# Exploring substitutions in a minibinder against a large T antigen helicase domain

The starting design is a 79-residue minibinder with three helices, set against the SF3 helicase domain of large T antigen from budgerigar fledgling disease virus.

Target sequence: PDVDVIVDILQTMVKNPPKRRYYIFKGPVNTGKTTVAAAILALCTGASLNVNGTPDRLQFELGCAIDQFMVLFEDVKGTPEPDTNLPSGFGMVNLDNLRDHLEGSVPVNLERKHQNKVSQIFPPGIITMNNYVLPHTIQARARTLVNFKHIKVYAKALRNN

Starting design: MRVTEETYEALYEALLRAGYSEDLARRLVRLLKEFAAANGKSSDDDGFPFPKDSPEYRRFRRALIEILDEMEEERRRRQ

The predicted pose of the binder on its target:
């Protein structure tokens, strides 16, 4: 993807603004979305979180965000779009229930394994997903939706001409 | 995951291709490398970050904002 997007992501993460603090990387497998998201996460030494699990696991996953520069909600599952061959999941519902975390306007209580709870503004970050339905409520909290598709060089050149 | 040197080189080259100056591209890559290294030295195997009230984090944040502000200015000149 365009490196200007990476620069913009870094600016959002370091400024940690309220609202519109998440980038959504949406697309099928083998489009590079996970590789790019993982590279950005590694560059920023952020935390990868799995929100597809049970509520008990979710609470400890969220604790991994304590003091993190950014987070990656990896491979969030929900309701598949029509004509996709994808499994259903509850990750999108779980994420939708984290309004205060995603909005970043108020501190939230986080619990790290073997430590006391802390209260802090949840970090901004990236959400990666396959072709699942993107709820309007989550999209409204996103800064940018990046669609990952297979891009052929000749098709791009024709579009620019 | 740990960032490979190849990934840092790719970022550097992508910044140059986008028109950012060599000075800014080098400064950004160096800062990110330094932060990753310091983060690894300050935490155990769990990769625990510097606390956000630490002098290390404040220095990183300030340096990153400075570089990004300069990059935004250069980006506007390109367009």
């Amino acid at each position: 993807p365009d490196v200007d997007v990476i620069v913009d992501i870094l600016q959002t993460m370091v400024k940690n603004p309220p609202k519109r603090r998440y980038y959504i990387f949406k697309g099928p497998v083998n489009t590079g979305k996970t590789t790019v998201a993982a590279a950005i996460l590694a560059l920023c030494t952020g935390a990868s979180l799995n929100v597809n699990g049970t509520p008990d696991r979710l609470q400890f996953e969220l604790g991994c965000a304590i003091d993190q520069f950014m987070v990656l909600f990896e491979d969030v599952k929900g309701t598949p779009e029509p004509d996709t061959n994808l499994p259903s999941g509850f990750g999108m519902v779980n994420l939708d229930n984290l309004r205060d975390h995603l909005e970043g306007s108020v501190p939230v209580n986080l619990e790290r394994k073997h430590q006391n709870k802390v209260s802090q503004i949840f970090p901004p970050g990236i959400i990666t997903m396959n072709n699942y339905v993107l709820p309007h409520t989550i999209q409204a909290r996103a800064r940018t939706l990046v669609n990952f598709k297979h891009i052929k060089v000749y098709a791009k050149a024709l579009r620019n001409n | 995951m740990r960032v490979t040197e190849e990934t840092y080189e790719a970022l550097y080259e992508a910044l140059l291709r986008a028109g950012y100056s060599e000075d800014l591209a080098r400064r950004l890559v160096r800062l990110l490398k330094e932060f990753a290294a310091a983060n690894g030295k300050s935490s155990d195997d769990d990769g625990f970050p510097f606390p956000k009230d630490s002098p290390e984090y404040r220095r990183f944040r300030r340096a990153l904002i400075e570089i990004l502000d300069e990059m935004e200015e250069e980006r506007r000149r390109r367009q």

The binder covers a largely hydrophobic surface. Its N-terminus and first helix rest against target Ala42, Leu43 and Val3, while its second helix reaches target Leu10 and Thr45. A loop passes target Asp67 and Gln68, and the third helix lies along target Phe69, Val14, Gln11, Leu10 and Val7.

Every structure and outcome here is computed, and nothing is measured. Each trial makes one substitution in the best design so far, called the reference, and is compared with it.

## Trial 1: Phe35 to Leu

Changing Phe35 to Leu in the binder's second helix is predicted to be helpful. Phenylalanine only grazes target Cys44 and Thr45, whereas leucine settles against both. Binder Phe48 also gains a backbone hydrogen bond with target Thr45 and contact with target Phe69. The smaller, branched side chain may let this region seat more closely. This design becomes the reference.

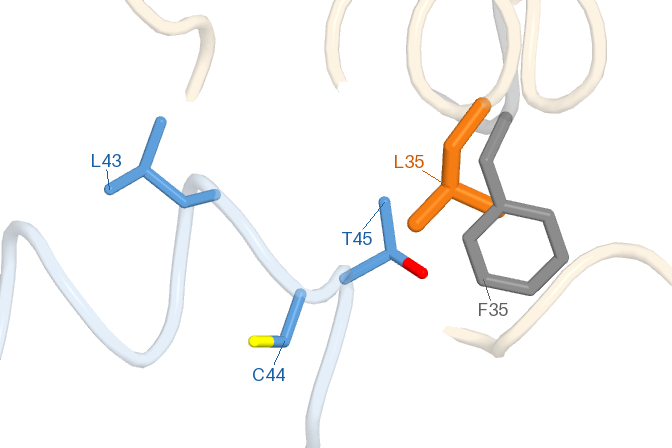
Binder Phe35 (gray) to Leu (orange), with target Leu43, Cys44 and Thr45 in blue. Throughout, dashed lines are the polar contacts of just the one model drawn; the discussion ignores those that don't recur across predictions.

## Trial 2: Tyr8 to Phe

Changing Tyr8 to Phe in the binder's first helix is predicted to be harmful. Either ring lies against target Leu43, so the local contact does not explain the hydroxyl's value. Elsewhere, binder Phe48 loses its backbone bond to target Thr45, and binder Arg75 approaches the like-charged target Arg159, both possible costs. Tyr8 stays.

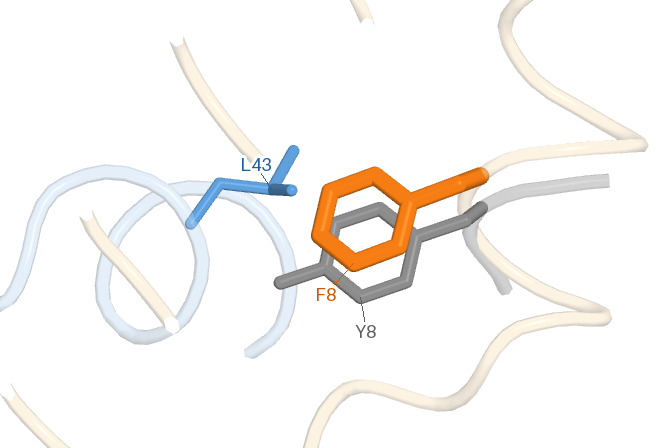
Binder Tyr8 to Phe beside target Leu43.

## Trial 3: Val3 to Ala

With Val3 to Ala in the binder's N-terminal loop, the design ranks slightly higher. Valine touches target Ala42 and Leu43. Alanine keeps only Ala42, but binder Thr7 now meets target Leu43, which may compensate for the trimmed side chain. Ala3 is carried forward.

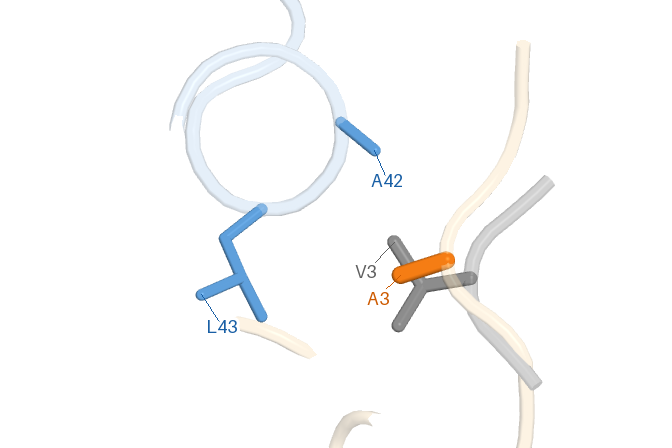
Binder Val3 to Ala with target Ala42 and Leu43.

## Trial 4: Phe50 to Leu

Phe50 to Leu, in the loop before the binder's third helix, ranks higher. Both residues merely brush target Asp67, suggesting an indirect benefit. Binder Ala3 reaches target Leu43, binder Leu32 meets target Leu10, and binder Asn39 trades its packing against target Thr45 for a hydrogen bond. Binder Leu35 loses its contact with that threonine, and binder Phe48 its backbone bond to it. Leu50 joins the reference.

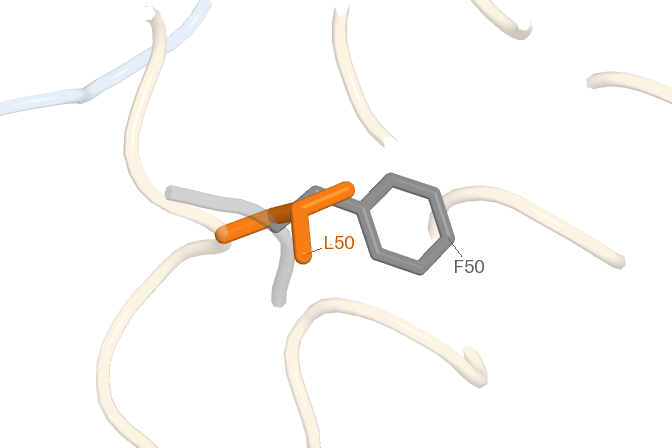
Binder Phe50 to Leu, with no target residue near enough to draw.

## Trial 5: Leu64 to Met

In the binder's third helix, Leu64 to Met is predicted to be harmless, with no clear gain. Methionine covers target Val14 and Phe69 just as leucine does, so this patch appears to accept either of these similarly sized hydrophobic side chains. The reference keeps Leu64.

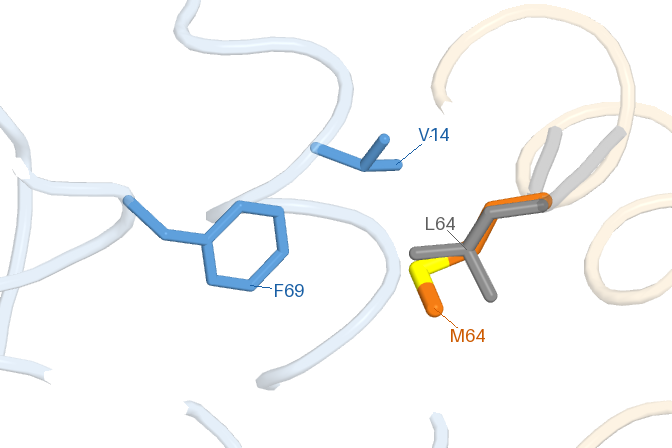
Binder Leu64 to Met against target Val14 and Phe69.

## Trial 6: Arg2 to Gly

Arg2 to Gly, near the binder's N-terminus, ranks about level with the reference. Arginine skims target Ala42, and glycine has only faint contact with target Ala42 and Thr45. The long, charged side chain seems to add little to the interface. The substitution is not kept.

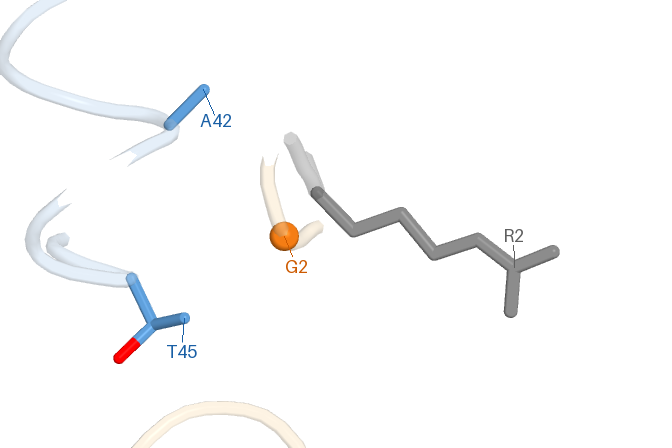
Binder Arg2 to Gly near target Ala42 and Thr45.

## Trial 7: Met1 to Leu

At the binder's first residue, Met1 to Leu leaves the ranking essentially unchanged. Both side chains rest on target Ala38 and Ala42, whose small methyl groups plausibly suit either aliphatic partner. Met1 remains.

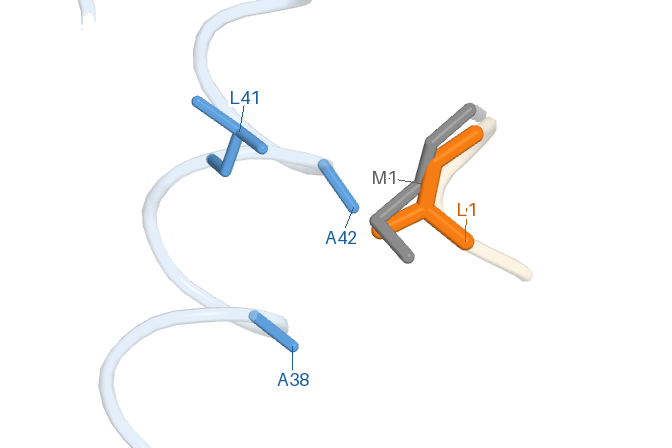
Binder Met1 to Leu with target Ala38, Leu41 and Ala42.

## Trial 8: Phe48 to Val

The binder loop substitution Phe48 to Val is predicted to be harmless. The phenyl ring leans on target Arg112, while the shorter valine has no lasting target contact. Aromatic rings can pair well with arginine, but this pairing appears dispensable, though new contacts from binder Thr4, Glu6 and Thr7 to the target's C-terminal end may offset its loss. The reference is unchanged.

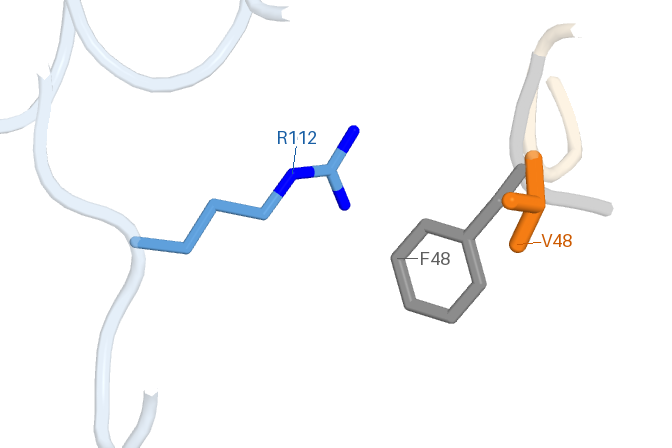
Binder Phe48 to Val near target Arg112.

## Trial 9: Met1 to Trp

With Met1 to Trp at the binder's N-terminus, the design ranks far lower. Tryptophan keeps target Ala38 and Ala42 and adds Ala39. However, binder Ala3 leaves target Leu43, and binder Leu28 and Leu32 both leave target Leu10. Since leucine is tolerated here, the indole's bulk may be shifting the binder at the expense of more central packing. Met1 is retained.

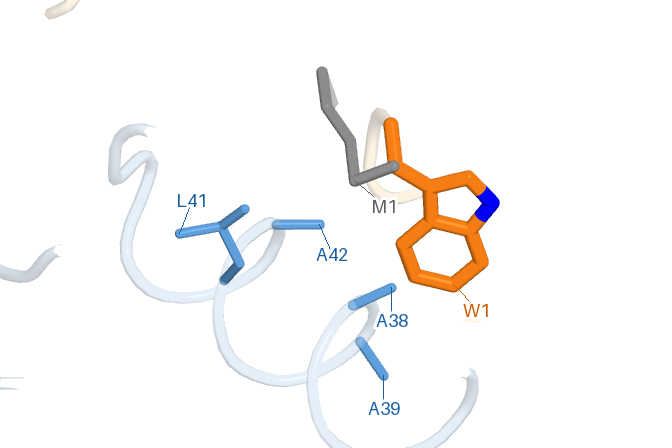
Binder Met1 to Trp with target Ala38, Ala39, Leu41 and Ala42.

## Trial 10: Phe48 to Gln

Phe48 to Gln in the binder loop ranks about the same as the reference. Polar glutamine hardly reaches target Arg112, where the ring rests. As with valine, giving up the aromatic contact seems to cost little. Glutamine is not adopted.

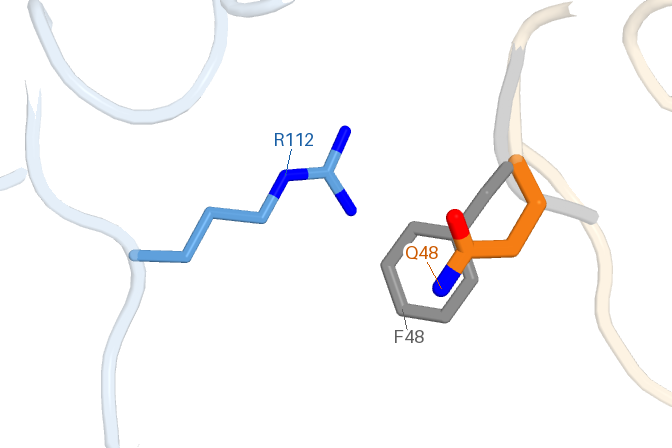
Binder Phe48 to Gln beside target Arg112.

## Trial 11: Leu11 to Tyr

In the binder's first helix, Leu11 to Tyr is predicted to be very harmful. Leucine contacts target Leu43, and tyrosine extends further to target Val3 and Ile6. Meanwhile, binder Ala3, Ala14 and Tyr20 lose their packing against target Leu43, Val3 and Val7, respectively. A large ring with a polar tip probably fits this hydrophobic site poorly and pushes neighbouring contacts apart. Leu11 stays.

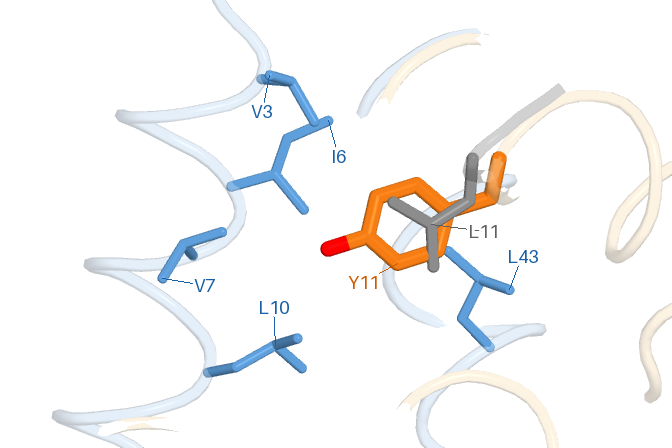
Binder Leu11 to Tyr among target Val3, Ile6, Val7, Leu10 and Leu43.

## Trial 12: Phe48 to Glu

Placing a negative charge in the binder loop, Phe48 to Glu is predicted to be harmless. Glutamate could in principle replace the ring's contact with a salt bridge to target Arg112, yet it holds no consistent contact with the target. A nearby opposite charge does not guarantee a pairing. The reference keeps Phe48.

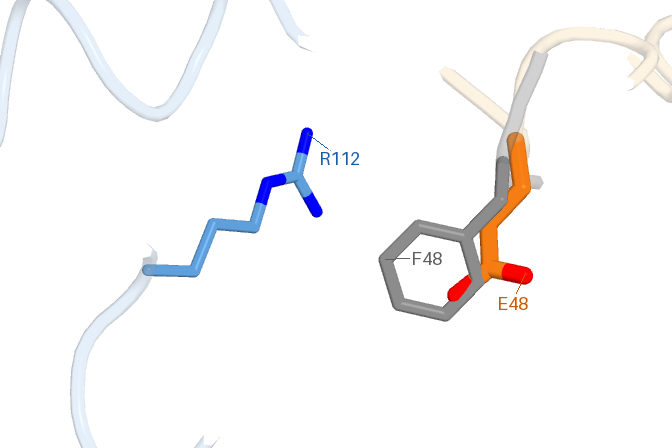
Binder Phe48 to Glu near target Arg112.

## Trial 13: Arg61 to Phe

Arg61 to Phe, in the binder's third helix, ranks far lower. Arginine lies against target Val14 and hydrogen-bonds to its backbone. With phenylalanine, the binder cannot be placed reliably, so there are no new contacts to interpret. The ring cannot donate that hydrogen bond, which suggests that arginine helps anchor the helix. Arg61 remains.

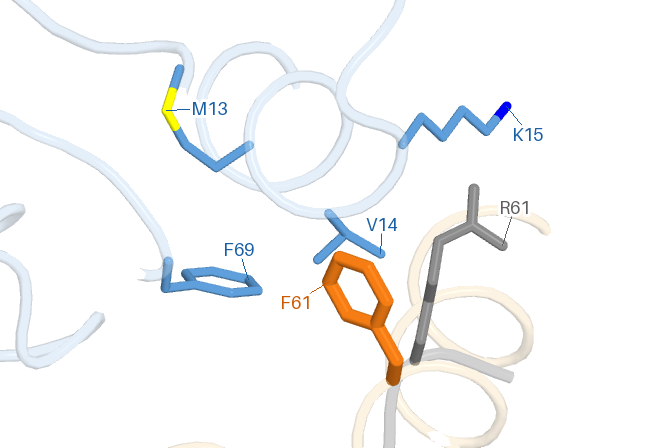
Binder Arg61 to Phe with target Met13, Val14, Lys15 and Phe69.

## Trial 14: Leu32 to His

On the binder's second helix, Leu32 to His is predicted to be strongly harmful. Leucine sits against target Leu10. With histidine the binder takes a different position, in which the new residue touches target Val14, Cys44 and Phe69 and hydrogen-bonds to the backbone of target Leu43. The polar ring is likely a poor match for the original hydrophobic seat. The substitution is discarded.

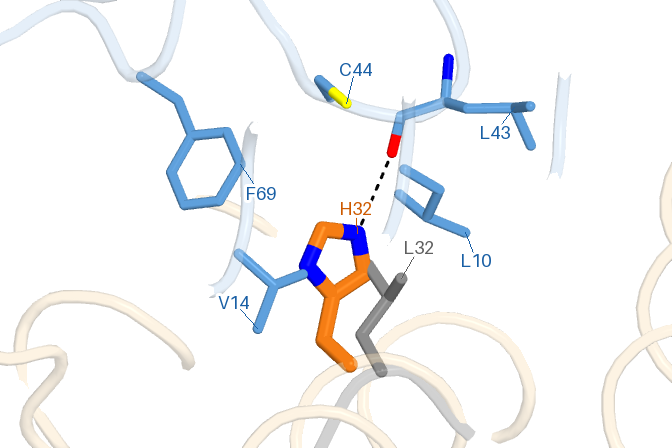
Binder Leu32 to His, with the old binder overlaid on the new pose, among target Leu10, Val14, Leu43, Cys44 and Phe69.

## Trial 15: Pro51 to Asn

The ranking holds about steady with Pro51 to Asn in the binder loop. Proline has marginal contact with target Asp67, and asparagine finds no stable target partner. Binder Lys52 loses its backbone bond to that aspartate while binder Leu50 gains one, so the loop seems able to adjust. Pro51 is kept.

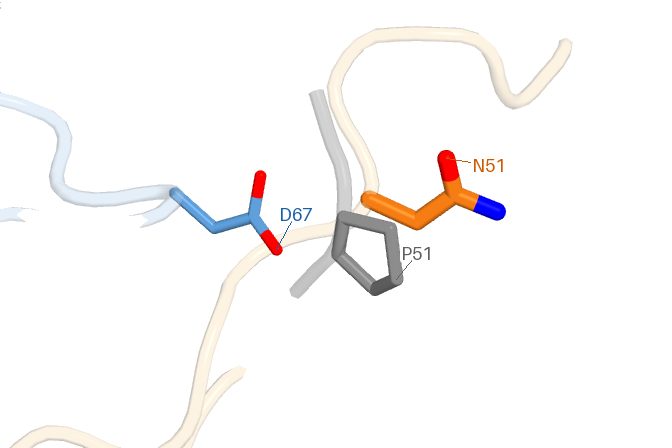
Binder Pro51 to Asn near target Asp67.

## Trial 16: Lys52 to His

Lys52 to His, in the same binder loop, ranks on a par with the reference. Both residues lie against target Asp67 and bond to it through their own backbone. Lysine's hydrogen bond to the backbone of target Gln68 gives way to one from histidine to the backbone of target Asp67, apparently an even exchange. Lys52 stays.

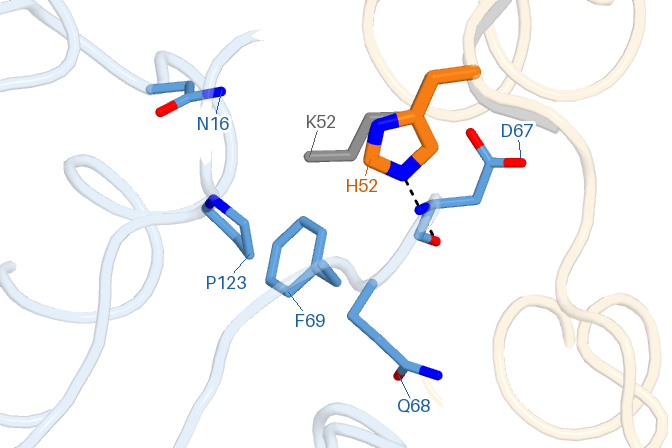
Binder Lys52 to His with target Asn16, Asp67, Gln68, Phe69 and Pro123.

## The design with Val3 to Ala, Phe35 to Leu and Phe50 to Leu

The best design overall carries these three substitutions. It ranks far higher than the start, and its interface is predicted with confidence.

Final design: MRATEETYEALYEALLRAGYSEDLARRLVRLLKELAAANGKSSDDDGFPLPKDSPEYRRFRRALIEILDEMEEERRRRQ

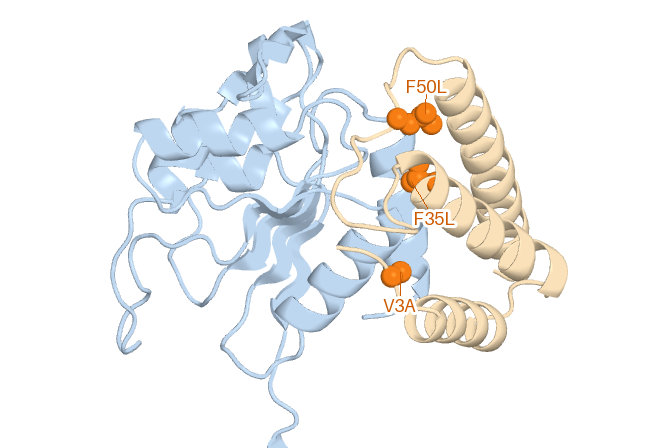
The final complex, with the target pale blue, the binder pale orange and side chains that differ from the start as orange spheres.

## What this target wants from a binder

The predictions favor closely fitting hydrophobic side chains over target Leu10, Val14, Leu43, Cys44 and Phe69. On the binder, that means leucine at positions 11, 32 and 35, leucine or methionine at 1 and 64, tyrosine over phenylalanine at 8 and, slightly, alanine over valine at 3. Leucine is also preferred to phenylalanine at 50, probably for indirect reasons.

Among polar contacts, the predictions favor keeping binder Arg61, with its bond to the backbone of target Val14. The final model also pairs binder Tyr20 and Arg75 with target Asp4, binder Asn39 with target Thr45, and binder Asp69 with target Lys15, although no trial tests these directly. Binder positions 2, 48, 51 and 52 tolerate the alternatives tried.

The changes to avoid are bulky rings at binder positions 1 and 11, a polar ring at 32, and phenylalanine at 61. A side chain that touches more of the target can still be predicted to weaken binding when the surrounding packing is lost.